Mutating a minibinder against intraflagellar transport protein 25 homolog

The target is intraflagellar transport protein 25 homolog, from Boreoeutheria: MACQMVPCPHPGSEPANPRPPKQNLSQSLCIDIYFGLCPISTRPERRVQHFKMRKVDLCLSSEGAEVILATSSDEKHPPENMIDGNPETFWTTTGMFPQEFIICFHKHVRIERLVIQSYFVQTLRIEKSTSKEPVDFEQWIERDLVHTEGQLQNEEIMARDGHATYLRFIIMSAFDHFASVHSISAEGTALSNLS

The starting design is an 83-residue minibinder: QSPFDGYEGPLFAAIPQVEGDRVRITGERLRVRGGRLSLLSEKIVEVPADDLDAALPEFSEEERELLREVLADVRERIRRRRQ

In silico complex, binder last:
Amino acid sequence: MACQMVPCPHPGSEPANPRPPKQNLSQSLCIDIYFGLCPISTRPERRVQHFKMRKVDLCLSSEGAEVILATSSDEKHPPENMIDGNPETFWTTTGMFPQEFIICFHKHVRIERLVIQSYFVQTLRIEKSTSKEPVDFEQWIERDLVHTEGQLQNEEIMARDGHATYLRFIIMSAFDHFASVHSISAEGTALSNLS
Amino acid sequence: QSPFDGYEGPLFAAIPQVEGDRVRITGERLRVRGGRLSLLSEKIVEVPADDLDAALPEFSEEERELLREVLADVRERIRRRRQ
């Protein structure tokens, strides 16, 4: 059975949130993140560590992100399509729900905002891990998405507690026998590599 | 490499964001254990860009010491942009 994707002739003119045009957004986000170690009773050492970070789309493969697992894949619509920066590509499920995929950042990141573009996704759970390996995932965000015939879903999430090295996306259910994900974007800052 | 490699214990992060004539300070109490980073608590304080020290009372004395360095840097960056 062909995985028919609804053409998306218009990114929805989402009336969600009017954003004033931003000039030099990446430059306004170059303010350092400051880390300090609280003194411990046995050794009163304090270090302020500066990470000069630009706000970028952490999920782009060009920024080093990688889909390291997907529970199903159609040959013409592989999971890499979710993070290639191309709005015309997508990943599609080919099996029963739940379906999941894992994005590895290959570094510690602090996520401030997620944007998910998809179709037919009903309940989406996002788990995260801060471990060096893809283990110890904890539930982070759960959303019931809205389906409008012929329109891509565009879910914008202002994230809290967005420290991660991995994200695990679990499509718990869908409005049809398949679902597609066109883009996963994560605006935030990278602190360091995991290697 | 991660600056957290080999560390165990508490950590404080101060993340300033300049938004026009206001500055948002996000203070995060974190813990590193077994190579994992956990958020223990988060506090967000917004202050006028010309009164950054108004954020200090919201934080503990240890956190204020680190935050003063952050605010000094923010103050200098704001000064440079106005020139």

The site centers on a target strand running from Asp32 to Pro39. The binder's first strand pairs with it through backbone hydrogen bonds, and its second helix lies against target Tyr34, Gly36 and Val48. Its other strands reach target Arg110, Thr130 and His163. Nothing here is measured: all structures and effects on binding are computed. Each variant is made from the best design so far, called the template, and compared with it.

If p.Ala14Gly/p.Leu66Pro were adopted, would it be worth keeping for predicted binding?

Result: No, predicted binding declines sharply, and no reliable pose emerges. In the template, binder Ala14 shares a backbone hydrogen bond with target Tyr34, and binder Leu66 rests against target Gly36 and Val48. Glycine loosens strands and proline disrupts helices, so either could be responsible.

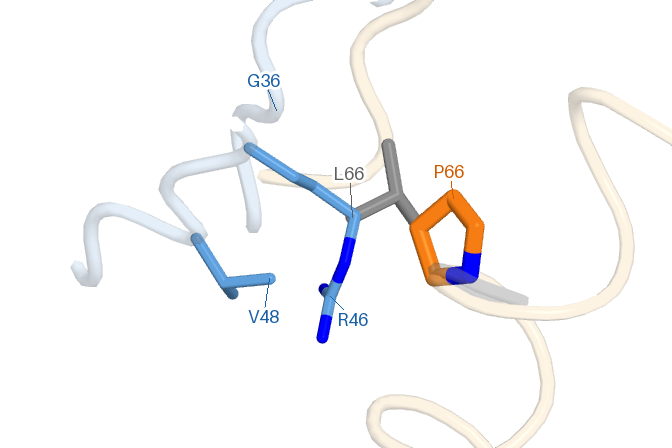
Binder p.Leu66Pro overlaid on the template's pose near target Gly36, Arg46 and Val48, with the old side chain gray, the new one orange and target residues blue. Throughout, dashed lines are the polar contacts of just the one model drawn; the text goes by what most predictions agree on, which may be fewer bonds.

Is predicted binding lower or higher after p.Pro10Val/p.Glu69Ala?

Result: Lower. Binder Pro10 lies against target Cys38 and Ile40, whereas valine contacts Ile40 and bonds to its backbone. Binder Ala69 gives up glutamate's contact with target Val48 and only grazes His50. The binder shifts, losing its backbone bonds to target Tyr34 and Gly36 while gaining one to Cys38. The two mutations' effects cannot be separated.

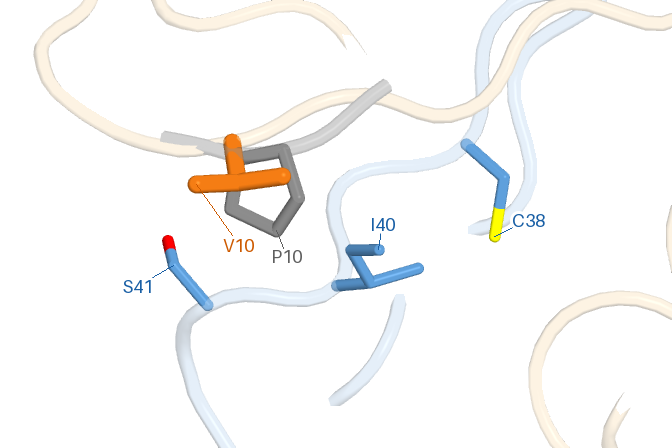
Binder p.Pro10Val beside target Cys38, Ile40 and Ser41.

Does p.Leu11Val/p.Leu66Arg affect how the binder is expected to bind?

Result: It seems to: predicted binding weakens greatly, with no dependable pose. Binder Leu11 normally covers target Phe35 and Leu37, and valine has less reach. Arginine puts a long, charged side chain where leucine meets target Gly36 and Val48. Both are plausible costs.

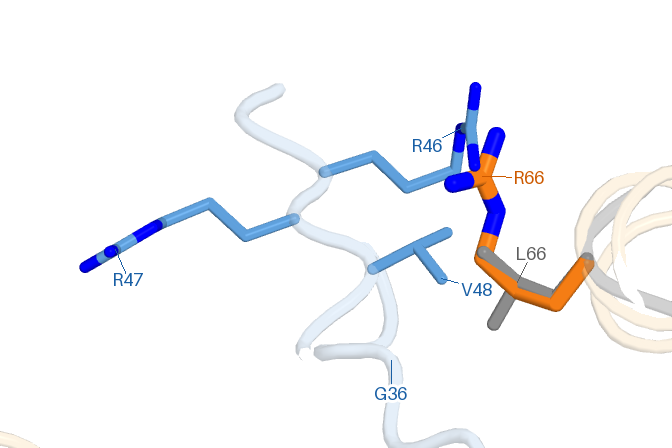
Binder p.Leu66Arg overlaid on the template's pose near target Gly36, Arg46, Arg47 and Val48.

Does p.Leu11Val alone raise predicted binding?

Result: It doesn't; it lowers it a great deal. Valine still touches target Phe35 and Leu37, so the contacts do not explain the drop. The shorter side chain may fill this space less well in this template.

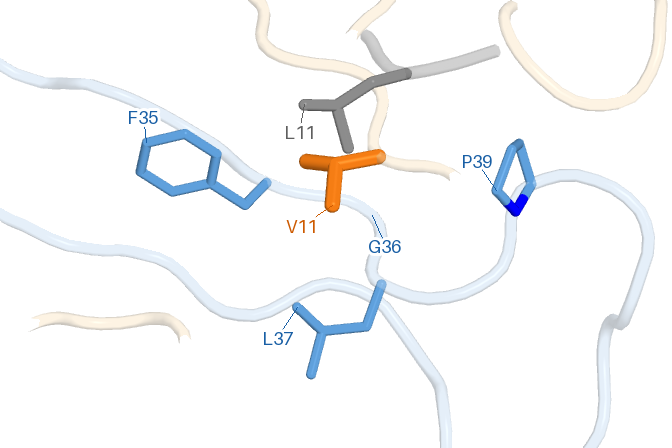
Binder p.Leu11Val among target Phe35, Gly36, Leu37 and Pro39.

Would p.Ser2Gln/p.Arg36Lys leave the target bound more firmly than the template does?

Result: No, less firmly, according to the prediction. Binder Gln2 hydrogen-bonds to target His108, which serine only brushes. However, binder Arg36 lies against target Ser131 and forms a salt bridge with Asp136, and lysine hardly reaches either. That loss may outweigh the new bond, though neither mutation is tried alone.

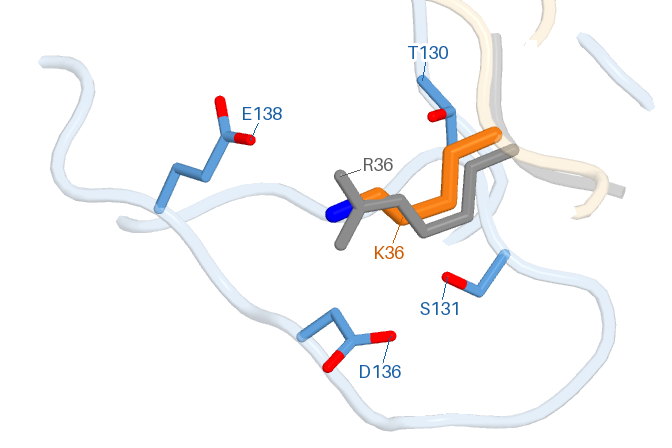
Binder p.Arg36Lys near target Thr130, Ser131, Asp136 and Glu138.

Is the p.Pro10Leu variant predicted to strengthen or weaken binding?

Result: It is predicted to weaken it. Leucine keeps the contact with target Ile40 and trades proline's packing against Cys38 for a backbone hydrogen bond. Proline's ring restricts the backbone, and that stiffness at the start of the strand may be worth more than the added bond.

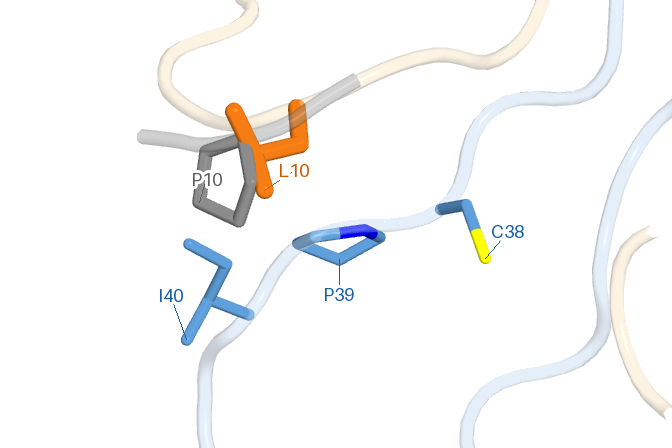
Binder p.Pro10Leu beside target Cys38, Pro39 and Ile40.

For binding purposes, would p.Ile15Phe/p.Glu28Tyr be worth keeping?

Result: No, modelled binding falls steeply, and the complex cannot be placed with confidence. Binder Ile15 fits against target Ile33 and Arg110, while binder Glu28 forms a salt bridge with Arg110 and a hydrogen bond with His163. Two aromatic rings may crowd this area, and tyrosine cannot supply the negative charge.

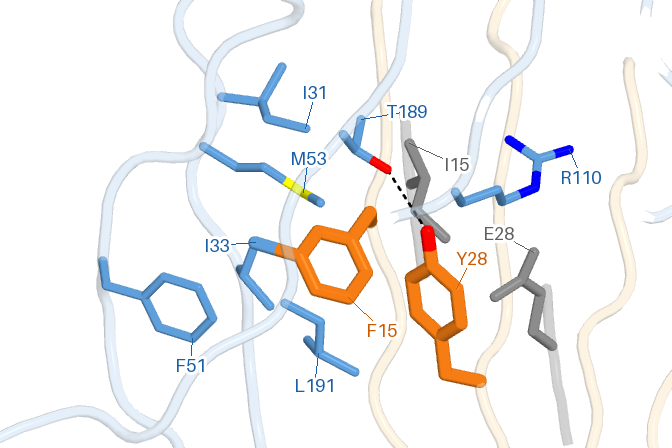
Binder p.Ile15Phe/p.Glu28Tyr with target residues including Ile31, Ile33, Phe51 and Arg110.

After p.Pro10Glu, is computed binding lower or higher?

Result: Much lower. Glutamate contacts target Ile40 and bonds to its backbone, but no longer packs against Cys38. Elsewhere, binder Arg29 gains contact with target Ile40, and binder Glu69 with target His50, without rescuing the variant. Besides removing the ring, this mutation puts a charge beside a nonpolar side chain, which may add to the cost.

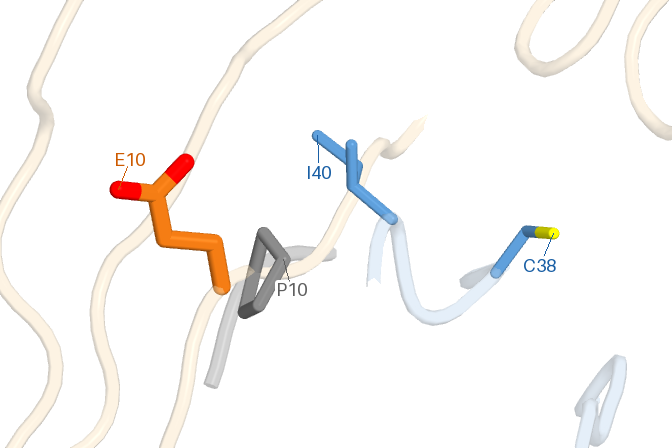
Binder p.Pro10Glu beside target Cys38 and Ile40.

Does p.Leu37Val change how the binder is predicted to bind?

Result: It seems to: predicted binding improves, and this variant becomes the template. Like leucine, binder Val37 bonds through its backbone to target Thr130 and packs against Thr130 and His163. The new contacts lie elsewhere, with binder Pro3 meeting target Leu191 and binder Phe4 meeting target His108. Valine is compact and suits strands, so it may let the binder's opening loop settle closer.

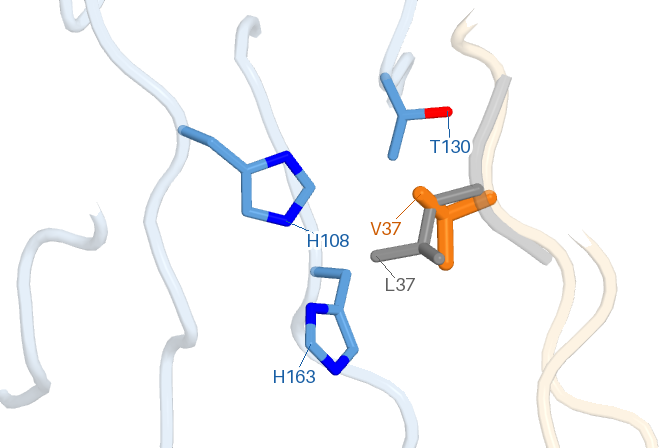
Binder p.Leu37Val among target His108, Thr130 and His163.

Is p.Gln1Met/p.Leu66His expected to raise binding?

Result: It isn't; predicted binding drops markedly. Binder position 1 only skims the target with either residue. Binder His66 hydrogen-bonds to the backbone of target Gly36, keeps Val48 and adds Cys38, but loses leucine's contact with Phe35. A polar ring may suit this largely nonpolar patch poorly, although methionine's share is unknown.

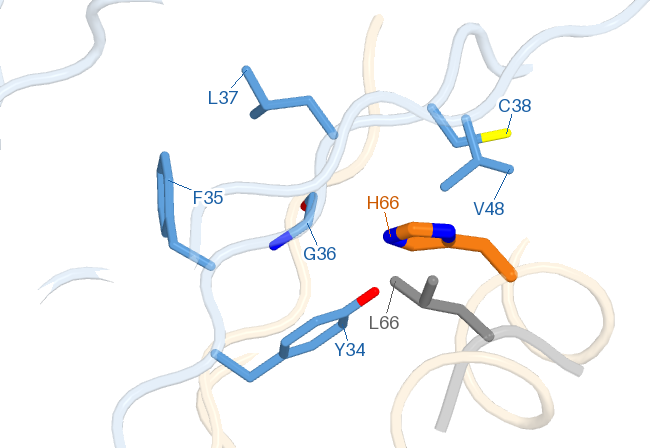
Binder p.Leu66His near target Phe35, Gly36, Cys38 and Val48.

With Val37 now in the binder, does p.Pro10Leu hold the target more firmly than the template does?

Result: No, the predicted hold is less firm. Both residues pack against target Ile40, and leucine adds a backbone bond to it. Binder Glu42 also gains a salt bridge with target Arg110. Added contacts again fail to compensate, which fits a role for proline's rigidity.

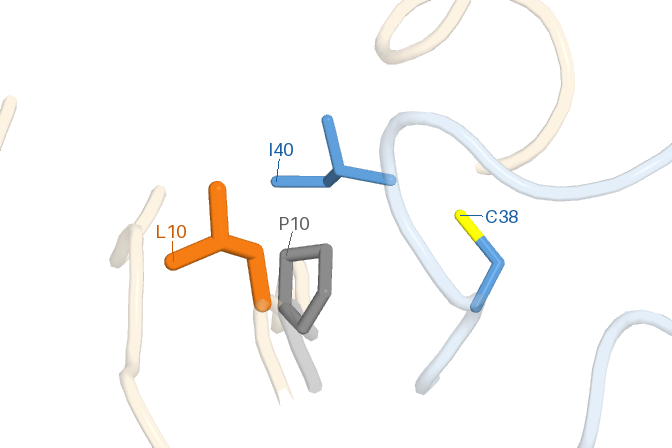
Binder p.Pro10Leu beside target Cys38 and Ile40.

Is p.Ala14Ile/p.Arg36Leu predicted to strengthen or weaken binding?

Result: It is predicted to weaken it severely. Binder Ala14 bonds to the backbone of target Tyr34 and binder Arg36 touches target Asp136, but neither replacement keeps a stable contact. The binder moves, losing the Pro3 and Phe4 contacts gained earlier and its backbone bond to target Thr130, though binder Asp73 finds a salt bridge with target Lys52. Isoleucine may be too bulky here, or leucine too nonpolar for an acidic neighbor.

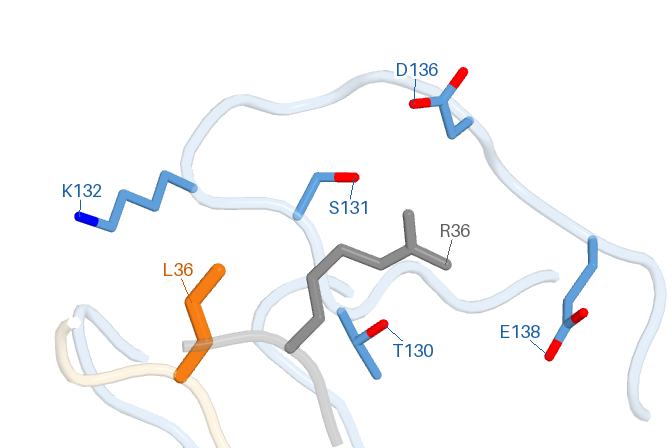
Binder p.Arg36Leu near target Thr130, Ser131, Lys132 and Asp136.

If p.Gly6Glu/p.Leu11Val were adopted, would predicted binding make it worth keeping?

Result: Yes, predicted binding improves greatly, and this variant becomes the template. Binder Gly6 has no lasting contact, whereas glutamate forms a salt bridge with target Arg47 and a hydrogen bond with Gln49. Binder position 11 moves from target Phe35 to Leu37 and Pro39. Binder Ala14 now bonds to target Gly36 rather than Tyr34, suggesting that the strand pairing has slid by two residues. Binder Phe4 also gains target His163, and binder Ile15 gains target Phe35.

Valine at position 11 is costly on its own in the starting design, so context matters. Glu6 may anchor an arrangement that accommodates it, but Glu6 is never tried alone and the gain belongs to the pair.

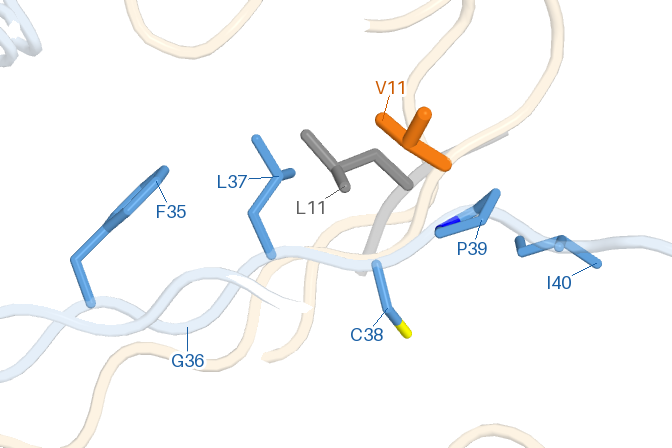
Binder p.Leu11Val along the target stretch from Phe35 to Ile40.

Is expected binding lower or higher once p.Pro10Val is made in this template?

Result: Far lower. Valine still touches target Ile40 but loses the backbone bond that Pro10 now makes there. The binder slides back to its earlier pairing, with Phe12 bonded to target Gly36 and Ala14 to target Tyr34. Binder Phe4 loses target Leu37 and His163, and binder Tyr7 loses target Cys38. Proline appears to help hold the newer alignment.

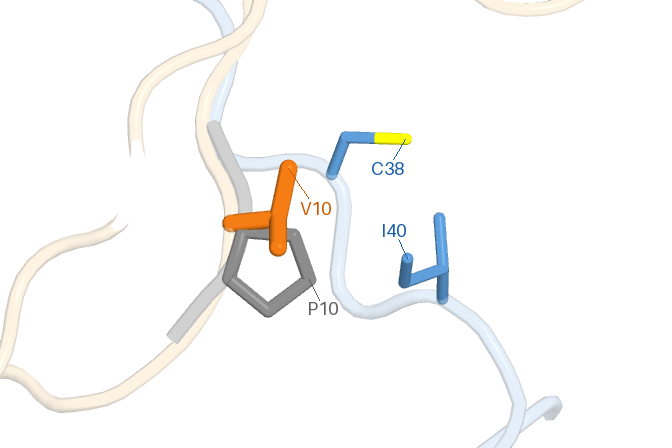
Binder p.Pro10Val near target Cys38 and Ile40, with the template overlaid on the new pose.

Does p.Gly35Ala have any effect on modelled binding?

Result: It seems to: modelled binding weakens drastically, leaving no trustworthy pose. Binder Gly35 makes only glancing contact with target Thr130, which does not explain so large a loss. Glycine can adopt backbone angles that strain alanine, and the loop leading into binder Arg36 and Val37 may need them.

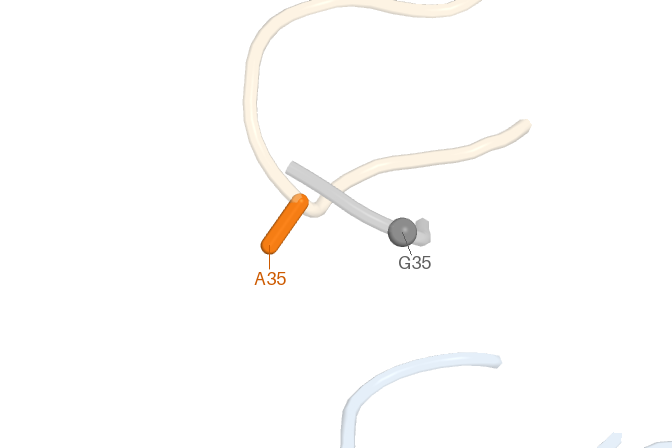
Binder p.Gly35Ala overlaid on the template's pose, with no target residue close enough to be drawn.

Does p.Pro3Lys/p.Pro10Asn raise computed binding?

Result: It doesn't; computed binding is far poorer, and the pose is uncertain. Binder Pro3 rests on target Leu191, and binder Pro10 both packs against and bonds to target Ile40. Two rigid, nonpolar residues give way to flexible, polar ones, and either change could unsettle this end of the binder.

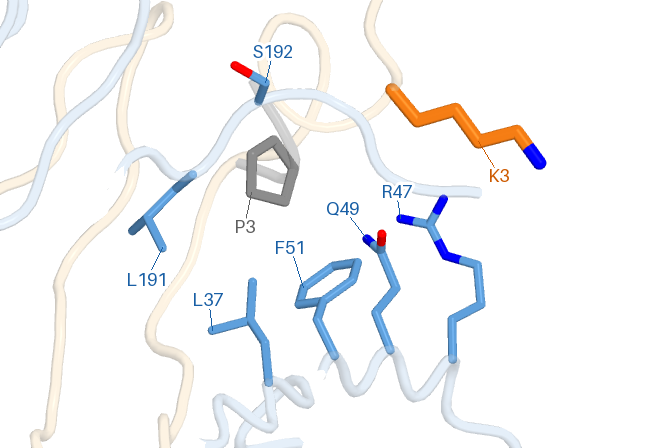
Binder p.Pro3Lys overlaid on the template's pose near target Leu37, Arg47, Phe51 and Leu191.

Would p.Leu66Val leave the target more firmly bound than the template does?

Result: No, it is predicted to be bound much less firmly, and no convincing pose is found. Binder Leu66 spans target Gly36, Leu37 and Cys38. Valine is also nonpolar, but it is shorter and less suited to a helix, so leucine's reach and shape probably both matter.

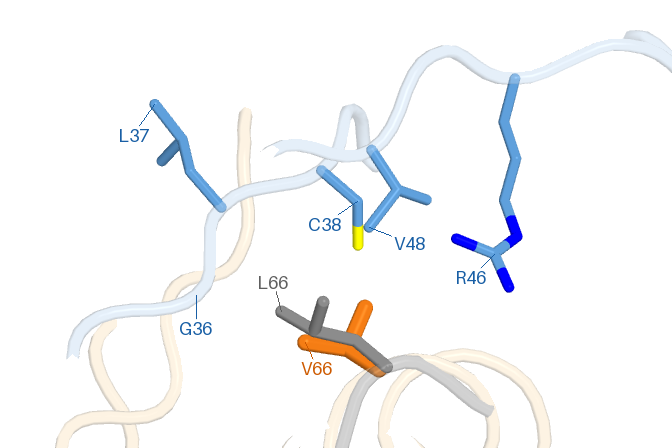
Binder p.Leu66Val overlaid on the template's pose near target Gly36, Leu37, Cys38 and Val48.

The best design overall is p.Gly6Glu/p.Leu11Val/p.Leu37Val, which has a confidently modelled interface and is predicted to bind far better than the start: QSPFDEYEGPVFAAIPQVEGDRVRITGERLRVRGGRVSLLSEKIVEVPADDLDAALPEFSEEERELLREVLADVRERIRRRRQ

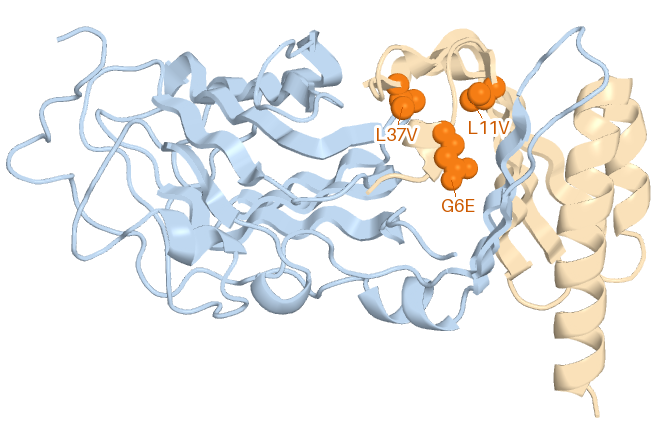
The whole final complex, with the target pale blue, the binder pale orange and the side chains that differ from the start as orange spheres.

For this target, the predictions favor a binder strand paired along the target from Asp32 to Ile40, with backbone bonds from binder positions 10, 12, 14, 16 and 18. They favor rigid proline at binder position 10, leucine at 66 against target Gly36 to Cys38, compact valine at 37 by target Thr130 and His163, and glycine in the loop at 35. Acidic Glu6, facing target Arg47 and Gln49, is favored together with Val11 in a binder that carries Val37.

The best model also sets binder Phe4 and Tyr7 against the nonpolar surface around target Leu37, and pairs binder Glu28 with target Arg110, Glu42 with Arg160, and Arg77 and Arg81 with Asp32. None of these binder residues is tested singly. Paired mutations tentatively support keeping Pro3, a small Ala14, Ile15, acidic Glu28 and a long, basic Arg36.

The predictions argue against replacing binder Pro10, adding a side chain at 35, shortening Leu66 or making it polar, and introducing Val11 alone into the starting design. They also discourage judging a mutation by a new hydrogen bond, since several variants gain one and are still predicted to bind more weakly.